User: What is the starting design, and how does it sit on its target?

Expert: It is a nanobody (VHH) against a dienelactone hydrolase domain-containing protein from leotiomyceta, possibly a single domain of it. The structures and outcomes here are all computed, not measured.

User: These are the sequences.

Target: MTAYGLVPFQLTNPPQKCYEALKPWLDDFRLDEGKDLKVGLAGFCYGGYAATKLAQGELASNGKTFIDAAFTAHPSFLQVPSDIEKIKLPYSLCVGDADFALPKKEVDKIVVAFDNLKHVRSEVVVIPGAKHGFALRYDQNDKAEQARADKAEDQVVEWFAKYLQ

Starting nanobody: QVQLVESGGGLVQPGGSLRLSCVASGFTFRIYTTNWFRQAPGKEREFVAGVGFTARLTYYADSVKGRFTVSRDDAKNTVYLQMNSLKPEDTGVYYCKRFDFETLSALWGQGTQVTVSS

A model of the two together, with the target as the first chain:
């Protein structure tokens, strides 16, 4: 089984519209180049919403799931716990506890929702001091910011090595 | 507008090495995935190798694993395919593909010929 690389997705507007716009492309890919590949999706910010929804196991036109595993970092617009409770595919989440878009109370609810997932290969890692965008948009001259970004990178690399081989 | 140009193909003897380049020109951004495909005469296009949004996420077809290495250099907006221990069955036109997140569409290069023969 040949693994296919990550498809990062940057969103510009409502997360539901971005999710709907991505699906036709993924469907075309699954019908052609990706028909025999394992597919990983890494989602950041708004892309985390799309990655989470696809990790709930929606099927492409060929009867395979659109993706086989997901990683998300600092996601936006999740409905907690309902979006997490529906996750069926291998799913790894990296969040910060200093994220203005995801207050500590919501992070705590996310952790509880992941603890309640049964028979789903999942993880959530909370990075102390991490702000929104920490995995992609950080000051490379700040050692603490670099280390937090490195932690998220280690997490996605290890996760996809486990589930996309 | 982003365009992809492959280069570095050529004629090489079995056991030899080549390094292919896939250079993007025009508007660029850091979050992209680049995949290499190849097509031999009379055969369907097949996946060879890919590199994700970080250089640490690399993927290889079984037929090239251990012989080929994909890498990226963001400063030059270039993805490389280092091909070692080349075999006649590696002969074909090599294409790079990038997903364009602004148009949500695939972007292909025009290809570079690799020929492995005595």
């Amino acid at each position: 089984m040949t693994a296919y690389g990550l498809v990062p997705f940057q969103l510009t507007n409502p997360p539901q519209k971005c999710y709907e716009a991505l699906k036709p492309w993924l469907d075309d890919f699954r019908l052609d180049e990706g028909k025999d590949l394992k597919v990983g999706l890494a989602g950041f910010c708004y892309g985390g919403y799309a990655a989470t929804k696809l990790a709930q196991g929606e099927l492409a036109s060929n009867g395979k799931t659109f993706i086989d595993a997901a990683f998300t970092a600092h996601p936006s617009f999740l409905q907690v716990p309902s979006d997490i409770e529906k996750i069926k595919l291998p799913y790894s989440l990296c969040v910060g506890d200093a994220d203005f878009a995801l207050p500590k109370k919501e992070v705590d609810k996310i952790v509880v929702a992941f603890d309640n997932l049964k028979h789903v290969r999942s993880e959530v890692v909370v990075i102390p001091g991490a702000k929104h965008g920490f995995a992609l948009r950080y000051d490379q001259n700040d050692k603490a910011e670099q280390a937090r970004a490195d932690k998220a990178e280690d997490q996605v690399v290890e996760w996809f090595a486990k589930y996309l081989q | 507008q982003v365009q992809l140009v492959e280069s570095g193909g050529g004629l090489v003897q079995p056991g030899g090495s080549l390094r292919l380049s896939c250079v993007a020109s025009g508007f660029t951004f850091r979050i992209y995935t680049t995949n290499w495909f190849r097509q031999a005469p009379g055969k369907e296009r097949e996946f060879v190798a890919g590199v994700g949004f970080t250089a640490r996420l690399t993927y290889y077809a079984d037929s090239v694993k251990g012989r080929f290495t994909v890498s990226r250099d963001d400063a030059k907006n270039t993805v490389y395919l280092q091909m070692n221990s080349l075999k006649p069955e590696d002969t074909g036109v090599y294409y790079c593909k990038r997903f364009d997140f602004e148009t949500l569409s695939a972007l292909w290069g025009q290809g570079t010929q690799v020929t492995v023969s005595s």

Which parts touch?

Expert: Numbering runs sequentially along each chain, not by an antibody scheme. CDR1 lies along the target's N-terminal stretch. CDR2 sets F53 against target L6, P8, F44 and V156, while T54 hydrogen-bonds to target E153 and R56 forms salt bridges with E153 and D154. In CDR3, K97 pairs with target E33, and F99, F101 and L104 cover a greasy patch around target F9, A21 and W25.

User: The first round mutates the nanobody with N35L, T54R and F99S. What happens?

Expert: It is predicted to bind far more weakly, with no reliable pose. N35 touched target Y4, T54 bonded to E153, and F99 covered V7 and W25. Any of these changes could be responsible.

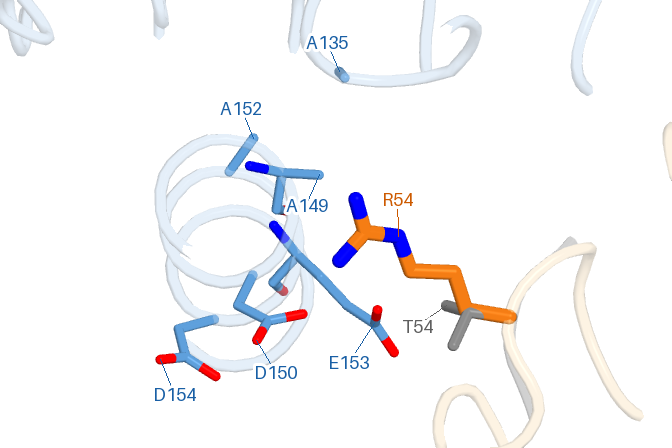
T54R, overlaid on the earlier pose near target E153 and D154, with the old side chain gray, the new one orange and target residues blue. The close-ups each come from a single predicted structure, whose polar contacts are dashed; only those that persist from model to model count as bonds in the text.

User: What about T33R, Y59L and F101Y?

Expert: They are expected to reduce affinity, and the placement becomes uncertain. T33 bonded to the backbone of target L6, Y59 lay on A3 and Y4, and F101 on V7 through F9. Arginine may crowd a threonine's spot, but nothing isolates it.

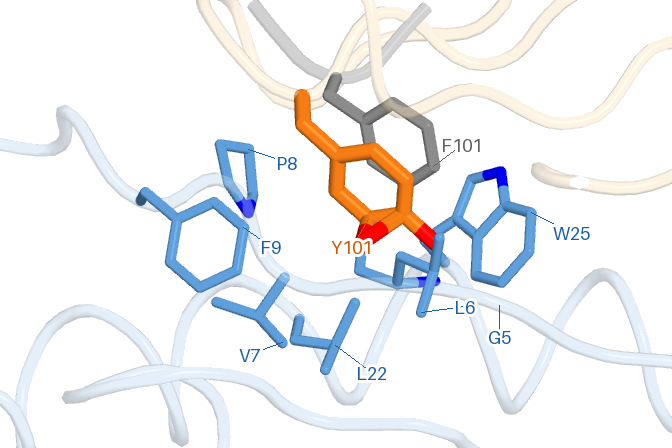
F101Y beside target V7, P8 and F9.

User: And I31L with F53H?

Expert: The prediction is about level. The pose shifts, L31 only grazes target L136, and H53 keeps just F44 of its former partners. A new salt bridge from framework E44 to target K35 may compensate. The start remains the running best.

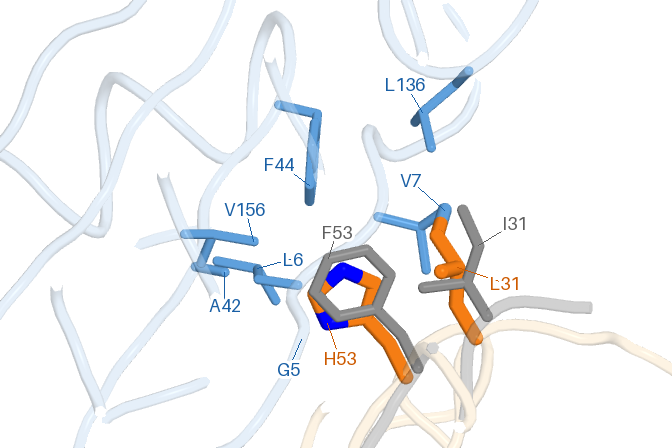
F53H and I31L near target F44, L136 and V156.

User: How do Y32F, F53V and L57F fare?

Expert: They come out far behind in the prediction, without a trustworthy pose. Y32 hardly reached target P8, whereas F53 and L57 covered hydrophobic surface, including target V156 and F160. Shrinking one and enlarging the other may spoil that fit.

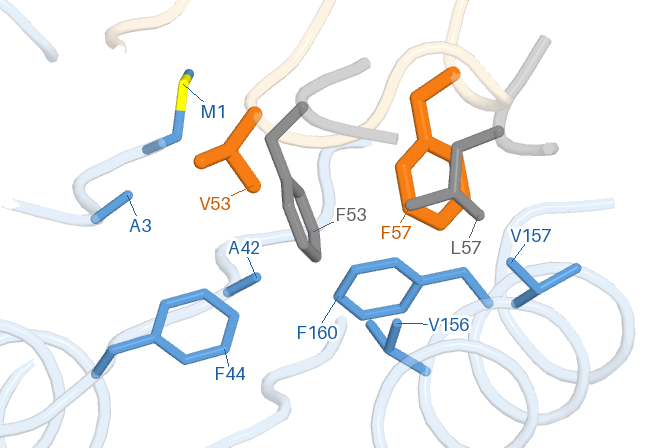
F53V and L57F near target F44, V156 and F160.

User: What do R30P and F53K do?

Expert: The variant is predicted to bind much worse and finds no dependable position. R30 had no lasting contact, though proline could distort its loop. Lysine brings charge into the oily site F53 occupied, another plausible cost.

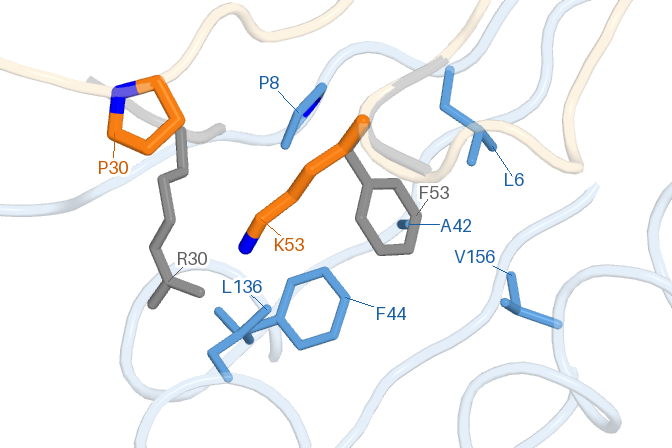
F53K and R30P, overlaid on the earlier pose near target L6, F44 and V156.

User: What about L57I, F101L and A106L?

Expert: Predicted binding is about unchanged. In a shifted pose, I57 keeps target V157 but loses L6 and F160, and L101 merely brushes P8. L106 rests more fully on target W25 than alanine did, perhaps offsetting this.

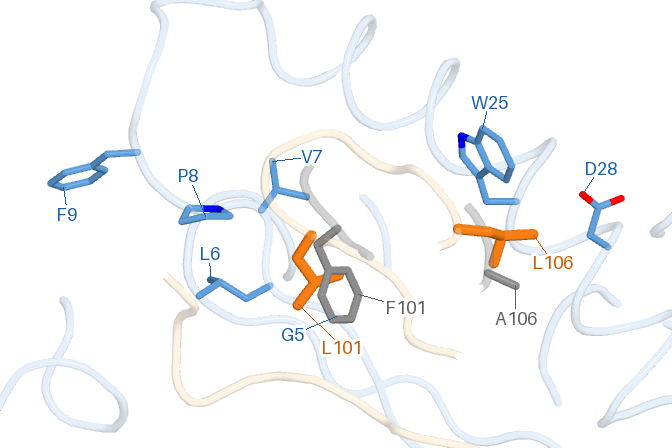
F101L and A106L near target P8, F9 and W25.

User: And T54S, R56A and Y59L?

Expert: These are expected to reduce affinity sharply, and no convincing pose emerges. Alanine cannot form R56's salt bridges to target E153 and D154, and the other mutations trim side chains that touched target E153 and Y4. The blame cannot be divided.

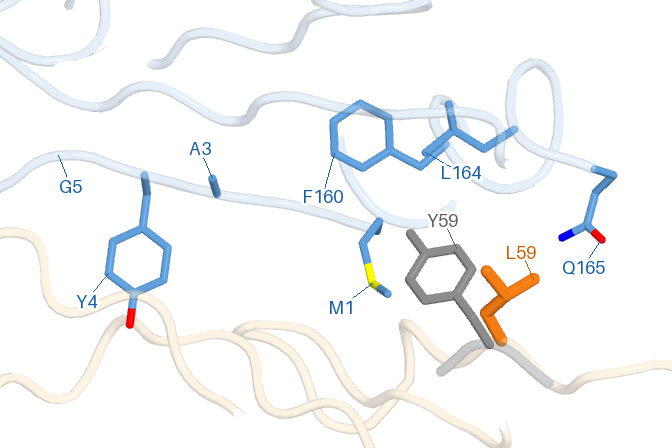
Y59L near target A3 and Y4.

User: How does F53W with F101M do?

Expert: It comes out roughly even in the prediction. The pose moves: W53 keeps target F44 and V156 and adds A42 and L136, so a larger ring seems to fit. M101 switches to target Q10 and L22, while Y59 leaves A3 and Y4. Neither mutation is kept.

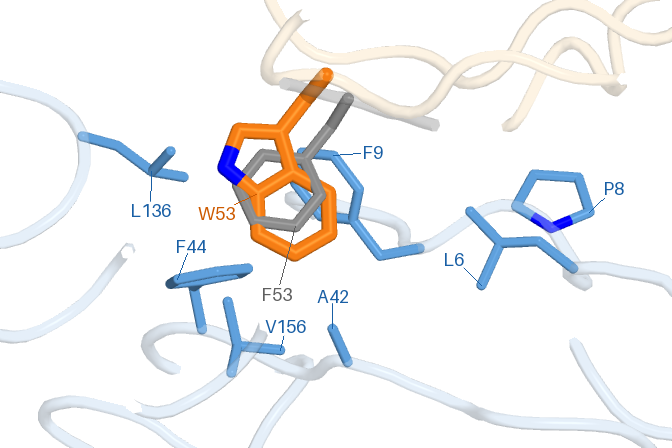
F53W among target A42, F44, L136 and V156.

User: What about L57I with F99D?

Expert: Affinity is expected to stay about the same. I57 again holds only target V157. D99 loses target V7 but still touches W25 and hydrogen-bonds to Y4, which may make up for the missing ring.

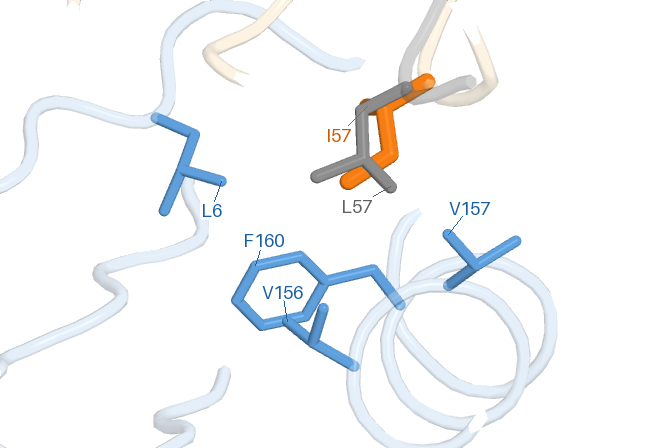
L57I near target V157 and F160.

User: What does L104I do alone?

Expert: It is predicted to bind more tightly and becomes the running best. Leucine touched target F9 and A21; isoleucine meets A21, L22 and W25, suggesting its branched shape suits that helix face. The nanobody also shifts, pairing E44 with target K35 and setting F47 on target L37, while T33 and F53 stop packing against target L6.

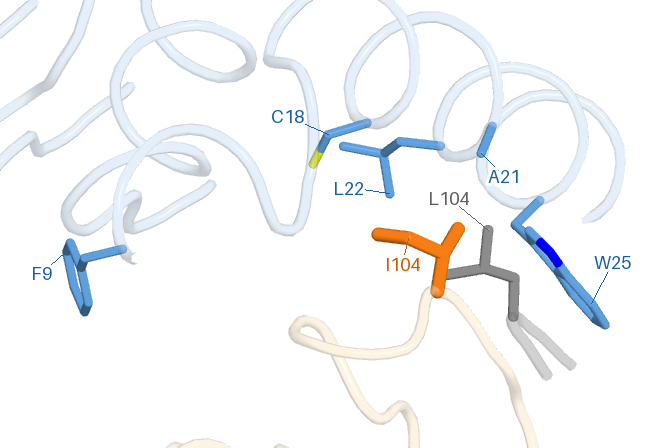
L104I beside target A21, L22 and W25.

User: From there, what about R56L, F99L and I104L?

Expert: The variant falls far behind in the prediction. L56 touches target E153 but cannot form salt bridges. L99 and L104 both lose target L22, though L104 gains a backbone hydrogen bond to W25. Lost charge pairing and thinner packing probably outweigh the shifted pose's new contacts.

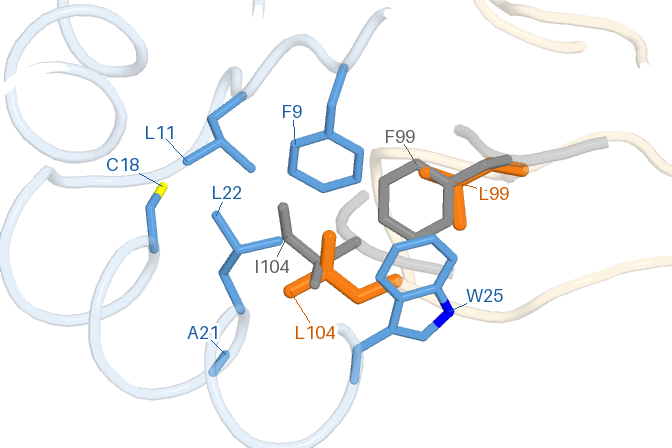
I104L and F99L near target A21, L22 and W25.

User: And F53S alone?

Expert: It is predicted to bind far worse, with no credible pose. F53 was nestled against target A42, F44 and V156, and small, polar serine presumably leaves that site empty. This time the loss belongs to one position.

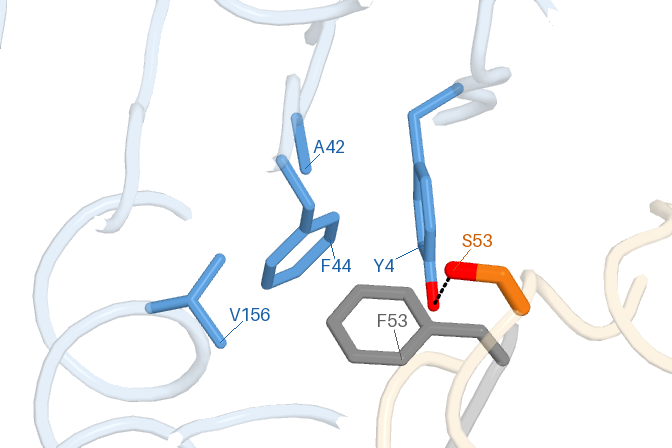
F53S near target A42, F44 and V156.

User: How about F29S, F101M and A106S?

Expert: Together they are expected to enhance affinity, and all carry forward. F101 no longer had a stable contact; M101 lies on target G5 and L6 and bonds backbone to backbone with V7. S106 adds a hydrogen bond to target W25, and framework R45 pairs with target D32. Nanobody position 29 makes no regular contact either way. The credit cannot be separated.

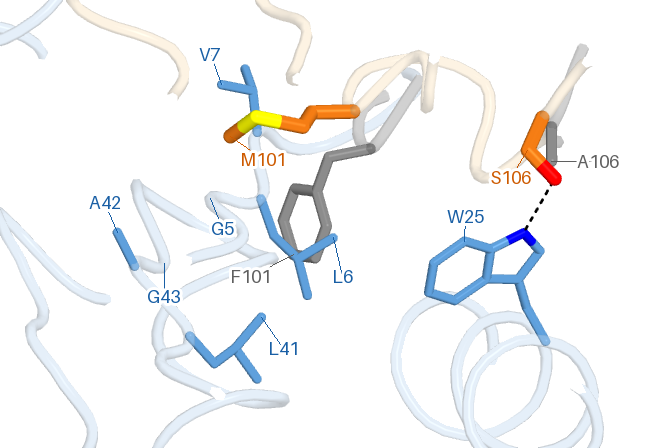
F101M and A106S near target G5, L6, V7 and W25.

User: What does I104R do?

Expert: It is predicted to bind more weakly. Arginine keeps target A21 but loses L22, and as the pose moves, M101 leaves target G5. A long, charged side chain seems ill suited to this nonpolar patch, so I104 stays.

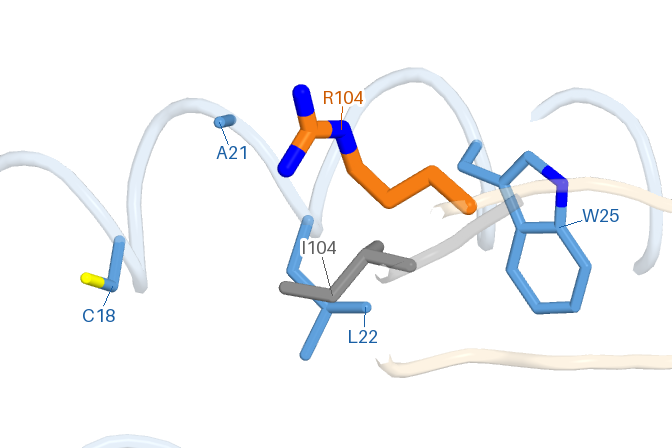
I104R near target A21 and L22.

User: And I31L with T58I?

Expert: This pair comes out ahead in the prediction, giving a new running best. I31 touched only target V7, while L31 also reaches F9 and L136. Position 58 has no consistent contact before or after, so contacts cannot explain any contribution from it. I31L brought no gain alongside F53H, so its value may depend on context.

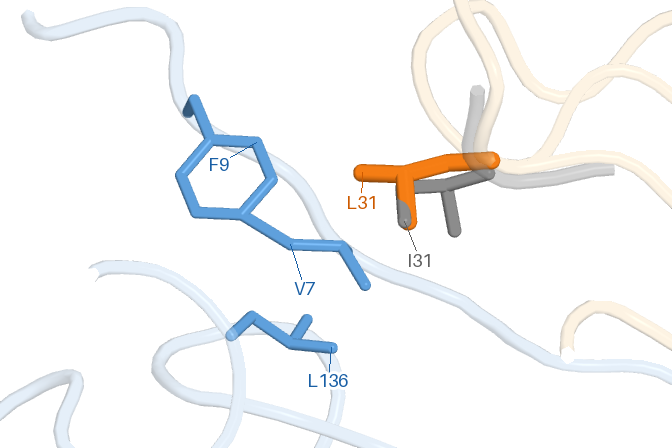
I31L beside target V7, F9 and L136.

User: What about T33L and K97Q?

Expert: They are expected to reduce affinity greatly. L33 stays on target Y4 but lacks the hydroxyl that bonded to A3's backbone. Neutral Q97 loses the salt bridge to target E33, and R45's bridge to target D32 also disappears. These polar links probably helped hold the interface together.

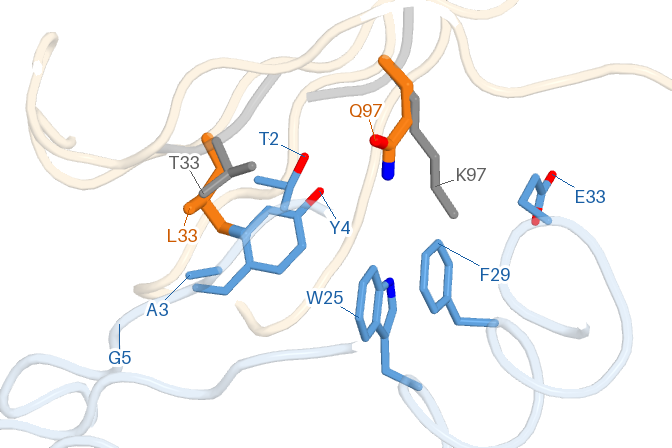
T33L and K97Q near target A3, Y4 and E33.

User: And F53R with R56Y?

Expert: The variant is predicted to bind much more weakly, and its placement is unreliable. It puts charge where F53 met target F44 and V156, and removes the charge that paired with target D154. Either could hurt.

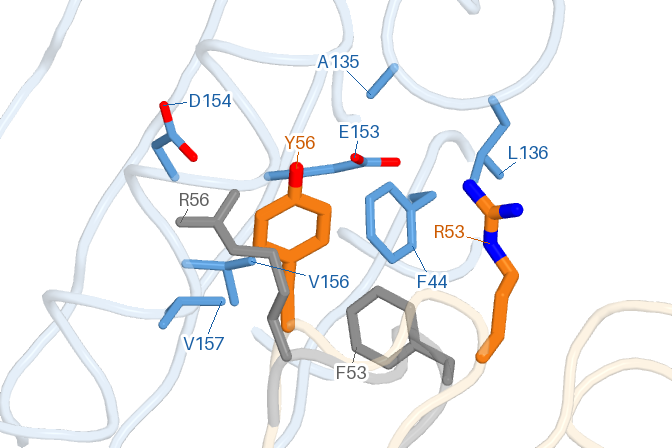
R56Y and F53R near target F44, E153, D154 and V156.

User: Which design is best overall?

Expert: The one carrying F29S, I31L, T58I, F101M, L104I and A106S. It is predicted to bind far better than the start, with a confidently modelled interface.

Final nanobody: QVQLVESGGGLVQPGGSLRLSCVASGFTSRLYTTNWFRQAPGKEREFVAGVGFTARLIYYADSVKGRFTVSRDDAKNTVYLQMNSLKPEDTGVYYCKRFDMETISSLWGQGTQVTVSS

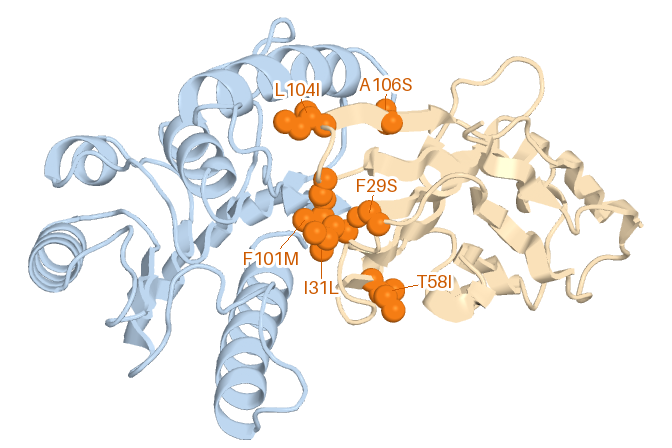
The final complex, with the target pale blue, the nanobody pale orange and side chains changed from the start as orange spheres.

User: What does this target want from a binder?

Expert: The predictions favor a ring at nanobody position 53, against target A42, F44 and V156. Phenylalanine is retained, and tryptophan and histidine appear tolerated. They favor isoleucine at 104 over leucine or arginine, facing target A21 and L22. L31 and M101 along the target's N-terminal stretch and S106 beside its W25 also look useful, though each arrived with other mutations.

Around that packing, they favor positive side chains at 56 and 97 for target D154 and E33, framework E44 and R45 for target K35 and D32, and small hydrogen-bonding threonines at 33 and 54. Avoid small or charged residues at 53 and arginine at 104. Be wary of replacing T33, T54, R56 or K97: every variant that does so is predicted to bind worse, although none changes them singly.